# Mutating a nanobody against an HPr domain-containing protein

The target is an HPr domain-containing protein from Endozoicomonas, or possibly one domain of it. Its site is mostly helical, with hydrophobic side chains lying among charged and polar ones.

Target sequence: MHHLYRGKESEQLSRRIMKTITINPGTARNITSRYHKLMKVCSLFDSKVMFEANNNVVDIQSGRKLISTMKMDENVTLRISGDDESQAVILIRECIGY

Starting nanobody: EVQLVESGGGLVQPGGSLRLSCAASGRSVSSTLTAWYRQAPGKGRELVAGIPPNGKTIYADSVKGRFTISRDNAKNTLYLQMNSLRPEDTAVYYCVALYDYPGNGSDDIPLAEIYWGQGTLVTVSS

Computed backbone of the complex, before any changes:
Amino acid sequence: MHHLYRGKESEQLSRRIMKTITINPGTARNITSRYHKLMKVCSLFDSKVMFEANNNVVDIQSGRKLISTMKMDENVTLRISGDDESQAVILIRECIGY
Amino acid sequence: EVQLVESGGGLVQPGGSLRLSCAASGRSVSSTLTAWYRQAPGKGRELVAGIPPNGKTIYADSVKGRFTISRDNAKNTLYLQMNSLRPEDTAVYYCVALYDYPGNGSDDIPLAEIYWGQGTLVTVSS
Repeated sequence: MHHLYRGKESEQLSRRIMKTITINPGTARNITSRYHKLMKVCSLFDSKVMFEANNNVVDIQSGRKLISTMKMDENVTLRISGDDESQAVILIRECIGY
Repeated sequence: EVQLVESGGGLVQPGGSLRLSCAASGRSVSSTLTAWYRQAPGKGRELVAGIPPNGKTIYADSVKGRFTISRDNAKNTLYLQMNSLRPEDTAVYYCVALYDYPGNGSDDIPLAEIYWGQGTLVTVSS
């Protein structure tokens, strides 16, 4: 289960738990087709979003070229971590229609 | 041209209330992502509350139960009702809107834009 801690720098760093979204191929194509909107949405929160598919792991905001060339024929996982990760998950799900 | 104008800030005592307004012009805020952010001196901007297009409001943990975001689509206005204010709520409050521009397949053109207001100052002090 997800949990979020606030405390001293050591506790904050070691106790963070990320949120994950596992997205089927039909919906995963929205990541590519709505990429510009998704990047604008990501600018509204601080959490880091890692894109994971086809044995590739990349920061979604720096991996545009790689993501745009990938086939979305398998499940995709987004891993979201940060102080505002719960809000980020809500905004991301809305953007991609999941 | 989209423009967002915040109002309603001011000086208030701890425990007091304020209601912020954000009047939008140029485009409707209905079905857009709208939110309030705040920036305290020497800190980065942080999300306070948001209304995604699906209407499910979101709140930062620090304001849950005290603040209420709402939107009046007929008046094209976003609101933030702030109750039980604390000194740590002191900040410049900004409204933000993310507008979709539905495209017909152009990959080189951004399909969304973010607009920020200029901010309204809220000071909570004895």

All structures and binding outcomes here are computed, not measured. Numbering runs sequentially along each chain, without an antibody scheme, and every mutation is in the binder.

## Ile58 to Leu, Val96 to Tyr

What happens with Ile58 to Leu in CDR2 and Val96 to Tyr in CDR3? Predicted affinity is far lower than at the start. Ile58 originally rests against target Gln87, Ile90 and Leu91, while Val96 grazes target Leu44. The mutant cannot be placed reliably, so its contacts offer no explanation.

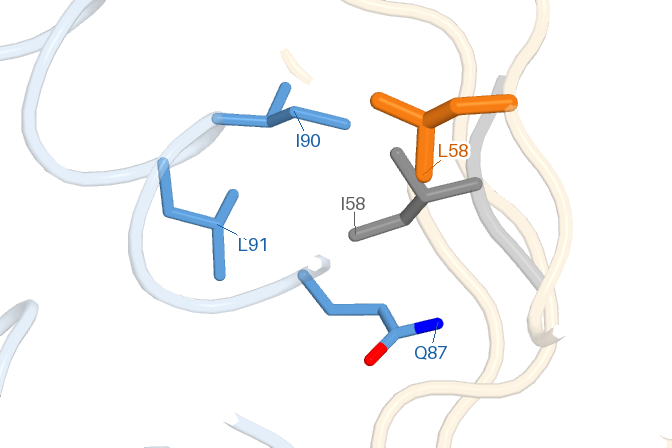
Ile58 to Leu, with the old side chain gray, the new one orange, and target Gln87, Ile90 and Leu91 blue. Only one of the repeated predictions is pictured each time, with dashes for its possible hydrogen bonds; the discussion ignores those that don't recur across predictions.

## Pro53 to Gly

How does Pro53 to Gly in CDR2 fare? It is predicted to boost binding and is kept. Proline's packing against target Glu94 gives way to a backbone hydrogen bond, although binder Asn54 stops packing there. A more flexible backbone may meet the glutamate more easily.

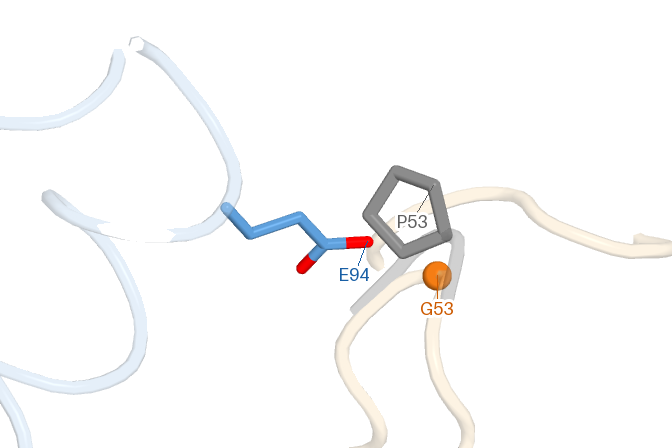
Pro53 to Gly beside target Glu94.

## Gly103 to Val, Asp107 to Gln, Ile109 to Ser

What about Gly103 to Val, Asp107 to Gln and Ile109 to Ser in CDR3? The design ranks higher, and all three carry forward. None of the old residues holds a steady contact, and only Ser109 now brushes the target, at Ser33 and Arg34. That hardly explains the gain.

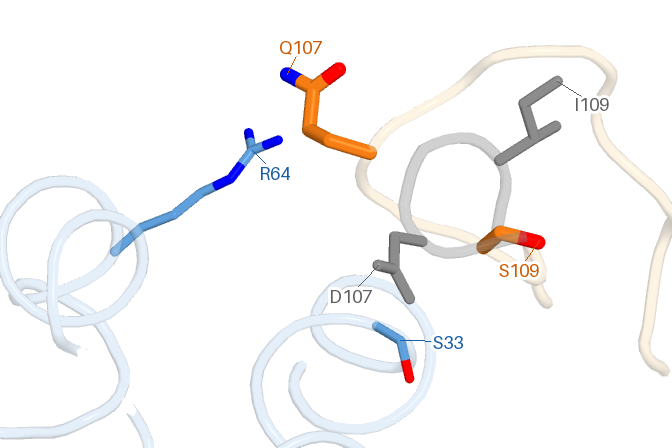
Ile109 to Ser and Asp107 to Gln, with target Ser33 and Arg64.

## Asp100 to Trp

What does Asp100 to Trp do in CDR3? Predicted binding is much weaker. Both side chains lie against target Lys37, but only aspartate forms a salt bridge with it. Binder Glu113 also loses its bridge to target Lys40, so lost charge pairing is the likely cause.

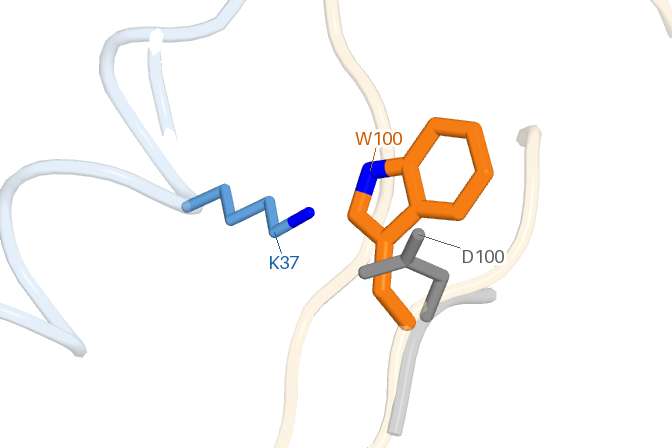
Asp100 to Trp beside target Lys37.

## Pro52 to Leu, Leu111 to Gly

Where do Pro52 to Leu in CDR2 and Leu111 to Gly in CDR3 lead? The ranking is about unchanged, and neither is kept. Leu52 packs against target Glu94, which proline only skims, while Gly111 gives up a faint contact with target His36. The effects may be small or may cancel.

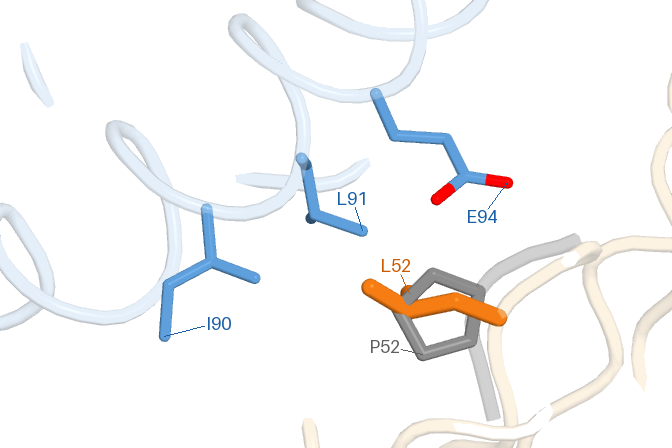
Pro52 to Leu near target Ile90, Leu91 and Glu94.

## Ile114 to Thr

How does the interface take Ile114 to Thr in CDR3? Predicted affinity is far lower. Isoleucine nestles against target Lys40 and Leu44, which the smaller, more polar threonine scarcely reaches. That leucine and the lysine's hydrocarbon stem probably need a substantial nonpolar partner.

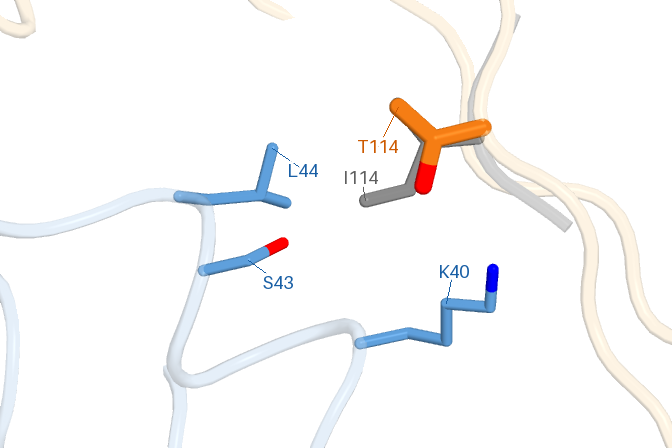
Ile114 to Thr with target Lys40, Ser43 and Leu44.

## Pro52 to Ala, Ile58 to Val, Ser109 to Trp

What follows from Pro52 to Ala, Ile58 to Val and Ser109 to Trp? This trial ranks far lower. Ala52 packs against target Glu94, position 58 trades target Leu91 for Gln87, and Trp109 spreads over target Thr32, Ser33 and Tyr35. Meanwhile, binder Gly53 and Asn54 lose their backbone hydrogen bonds to Glu94, which may outweigh the added packing.

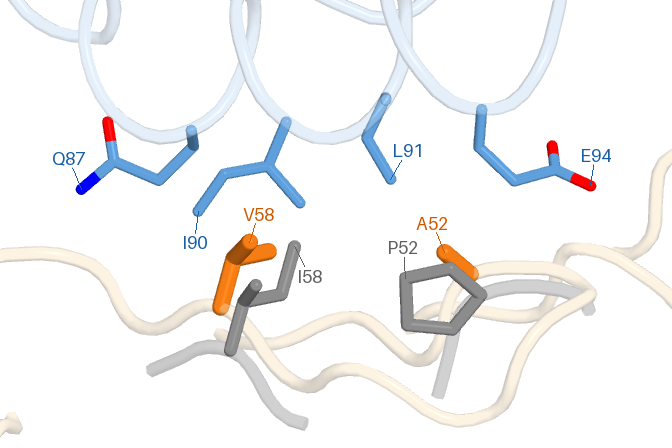
Ile58 to Val and Pro52 to Ala, with target Gln87, Ile90, Leu91 and Glu94.

## Asn54 to Ser

What is the effect of Asn54 to Ser in CDR2? Predicted binding is about the same, so Asn54 stays. Either residue makes a backbone hydrogen bond to target Glu94, which seems not to require asparagine.

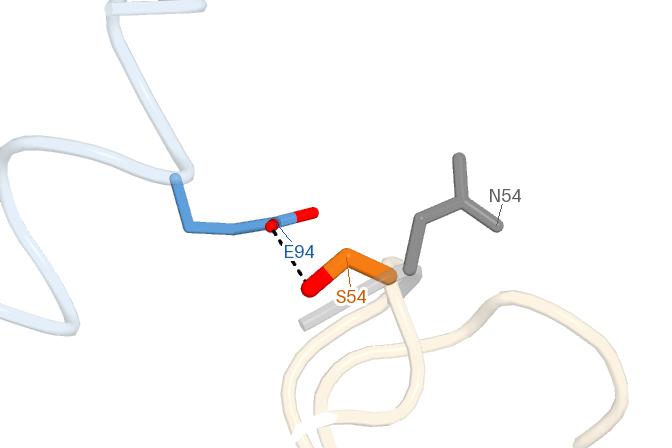
Asn54 to Ser beside target Glu94.

## Pro52 to Ala

And Pro52 to Ala alone? It is predicted to diminish binding. Proline only grazes target Ile90 and Glu94, whereas alanine packs against Glu94 and binder Lys56 settles on Ile90. These contacts do not account for the loss.

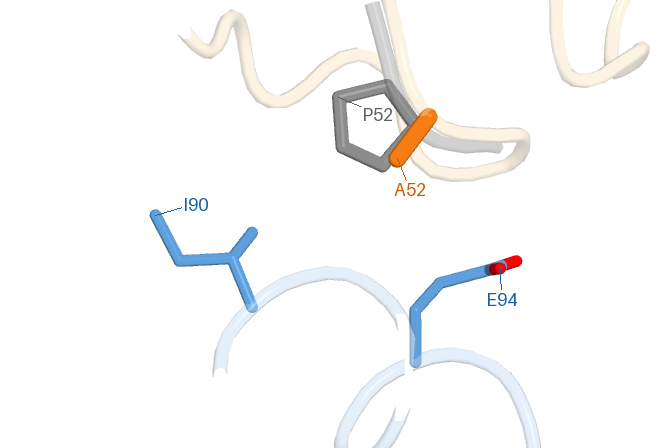
Pro52 to Ala near target Ile90 and Glu94.

## Gly53 to Ala, Asn54 to Ser

How do Gly53 to Ala and Asn54 to Ser fare together? They rank about level with the best design so far and are set aside. Both backbone hydrogen bonds to target Glu94 survive, and serine adds a side-chain bond without evident benefit.

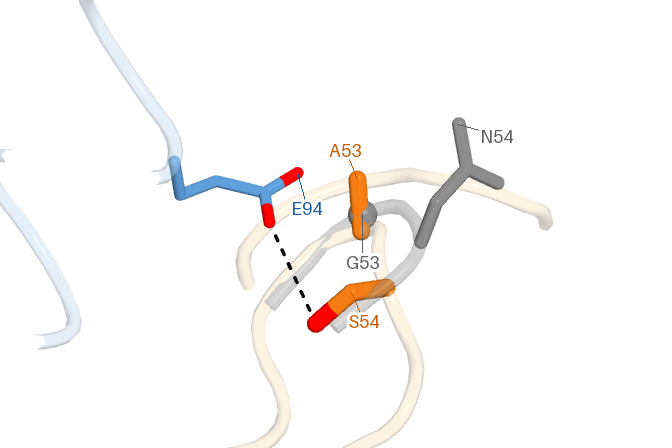
Gly53 to Ala and Asn54 to Ser beside target Glu94.

## Pro52 to Leu, Asp108 to Asn, Pro110 to Val

What if Pro52 to Leu joins Asp108 to Asn and Pro110 to Val in CDR3? Predicted affinity is higher, and all three are kept. Light touches become packing between Leu52 and target Ile90 and Glu94, and a backbone hydrogen bond between Asn108 and target Ser33. Val110, like proline, merely skims the target. Either new interaction could help, though the earlier trial with Leu52 shows no gain.

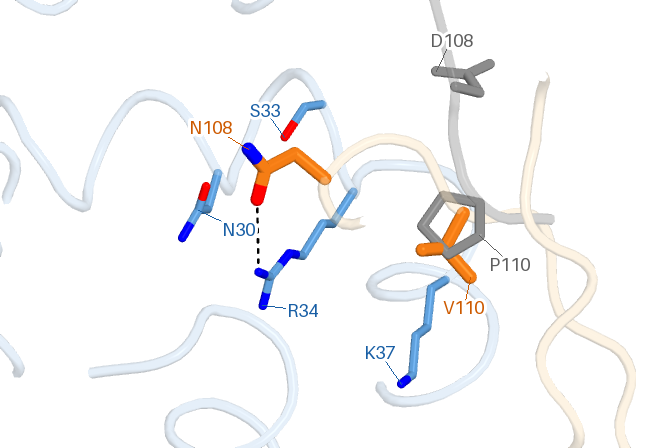
Asp108 to Asn and Pro110 to Val near target Asn30, Ser33, Arg34 and Lys37, with the old binder laid onto the new pose.

## Leu33 to Phe, Lys56 to Arg

What comes of Leu33 to Phe in CDR1 and Lys56 to Arg in CDR2? Predicted binding is stronger, making this the best design so far. Phe33 keeps leucine's contact with target Leu91 and also reaches target Leu44, while Arg56, like lysine, lies against target Ile90. Binder Leu52 takes over from Ile58 against Leu91. A ring spanning the target's leucines plausibly helps, but neither mutation is tested alone.

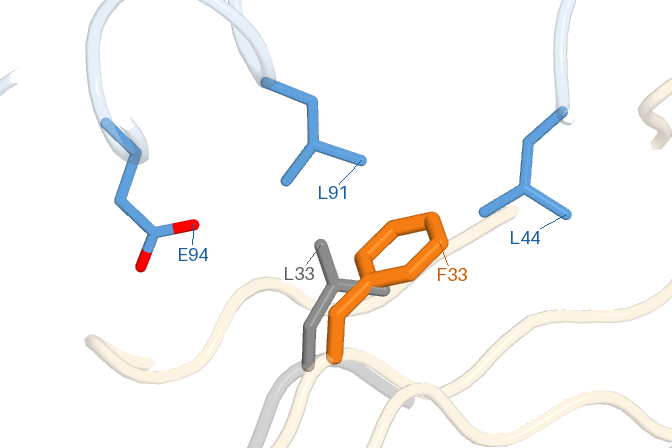
Leu33 to Phe with target Leu44, Leu91 and Glu94.

## Leu52 to Lys, Ile58 to Phe, Ser109 to Thr

How about Leu52 to Lys, Ile58 to Phe and Ser109 to Thr? The design ranks much lower. Lys52 retains target Glu94 but loses Ile90 and Leu91, suggesting that charge suits this hydrophobic patch poorly. Target Gln87 loses both its packing with position 58 and its hydrogen bond to binder Tyr59. Thr109, like serine, just brushes target Ser33.

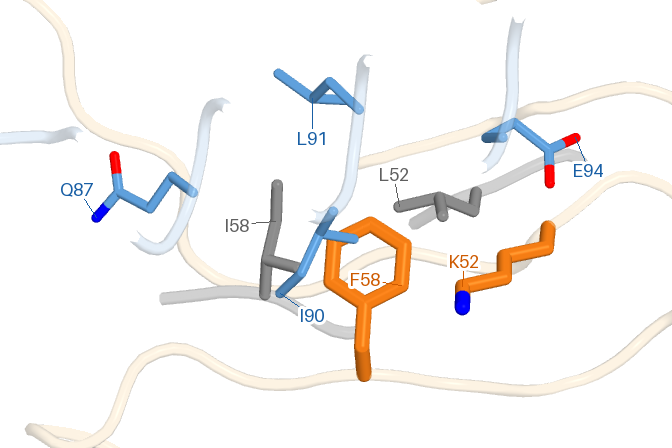
Leu52 to Lys and Ile58 to Phe, with target Gln87, Ile90, Leu91 and Glu94.

## Phe33 to Met, Leu52 to Ala

What do Phe33 to Met and Leu52 to Ala bring? They are predicted to diminish binding sharply. Met33 holds target Leu91 but exchanges Leu44 for Val41, and Ala52 falls short of target Ile90 and Leu91. Thinner cover over this nonpolar surface may be responsible.

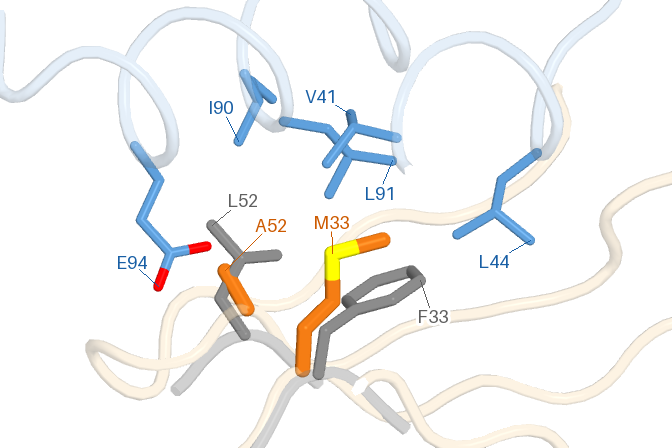
Phe33 to Met and Leu52 to Ala, with target Val41, Leu44, Ile90 and Leu91.

## Asp100 to Tyr

Where does Asp100 to Tyr leave the design? Predicted affinity is much lower. Tyrosine leans on target Lys37 without aspartate's salt bridge, and binder Gly53 loses its hydrogen bond to target Glu94. As with tryptophan, aromatic packing appears a poor substitute for negative charge.

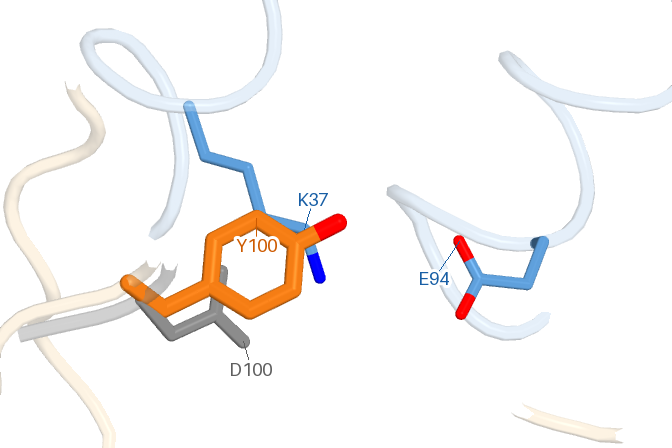
Asp100 to Tyr with target Lys37 and Glu94.

## Leu52 to Ala, Gly53 to Ala, Arg56 to Ile

What happens with Leu52 to Ala, Gly53 to Ala and Arg56 to Ile? Predicted binding is essentially unchanged, and none is kept. Ala53 preserves the backbone bond to target Glu94, and Ile56 the contact with target Ile90. Ala52 surrenders leucine's packing, and the contacts do not show why that is tolerated here.

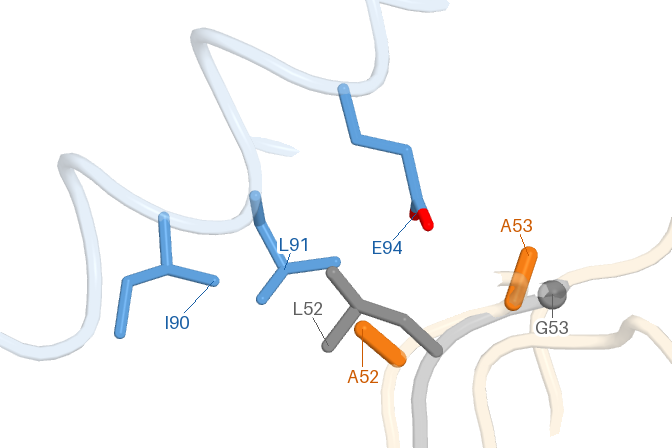
Leu52 to Ala and Gly53 to Ala near target Ile90, Leu91 and Glu94.

## Arg56 to Leu, Asn108 to Ser, Ala112 to Val

How do Arg56 to Leu, Asn108 to Ser and Ala112 to Val compare with the best design so far? They rank far lower. Leu56 loosens the contact with target Ile90, and Ser108 loses a faint one with target Ser33. In CDR3, Val112 adds packing against target Lys40 but lacks alanine's backbone hydrogen bond to target His36. Its branched side chain may displace the backbone, though no mutation is isolated.

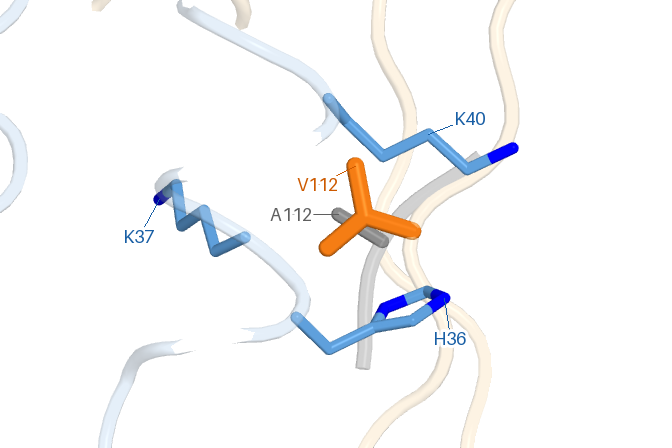
Ala112 to Val with target His36, Lys37 and Lys40.

## What this target wants

The best design overall comes from the trial of Leu33 to Phe and Lys56 to Arg, and its predicted affinity is far higher than at the start. It also carries Leu52, Gly53, Val103, Gln107, Asn108, Ser109 and Val110.

Final nanobody: EVQLVESGGGLVQPGGSLRLSCAASGRSVSSTFTAWYRQAPGKGRELVAGILGNGRTIYADSVKGRFTISRDNAKNTLYLQMNSLRPEDTAVYYCVALYDYPVNGSQNSVLAEIYWGQGTLVTVSS

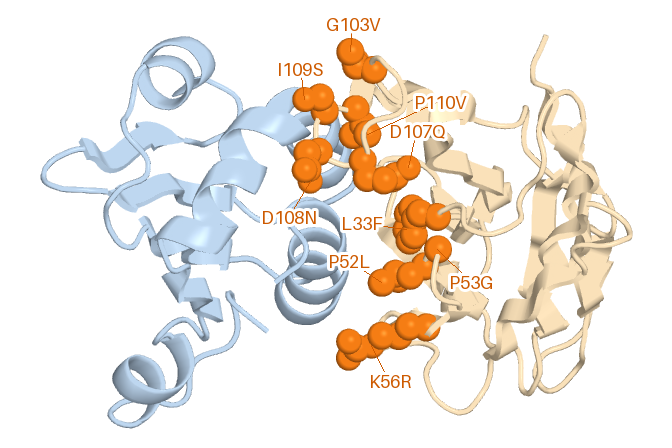
The final complex, with the target pale blue, the binder pale orange and side chains that differ from the start as orange spheres.

The predictions favor nonpolar cover for target Leu44, Ile90 and Leu91, supplied by binder Phe33, Leu52, Ile58 and Ile114, with framework Tyr37 and Trp116. They also favor acidic partners for the target's lysines: binder Asp100 for Lys37 and binder Glu113 for Lys40. Backbone hydrogen bonds complete the interface, joining binder Gly53, Tyr59 and Ala112 to target Glu94, Gln87 and His36, respectively. Small residues seem to suit binder positions 53 and 112.

Single mutations argue most clearly against aromatics replacing binder Asp100, a smaller polar residue replacing Ile114, and alanine replacing Pro52. Combined mutations suggest, less firmly, keeping Ile58 and Ala112 and avoiding lysine at position 52. Across these trials, the predictions disfavor extra packing that comes at the cost of the salt bridges.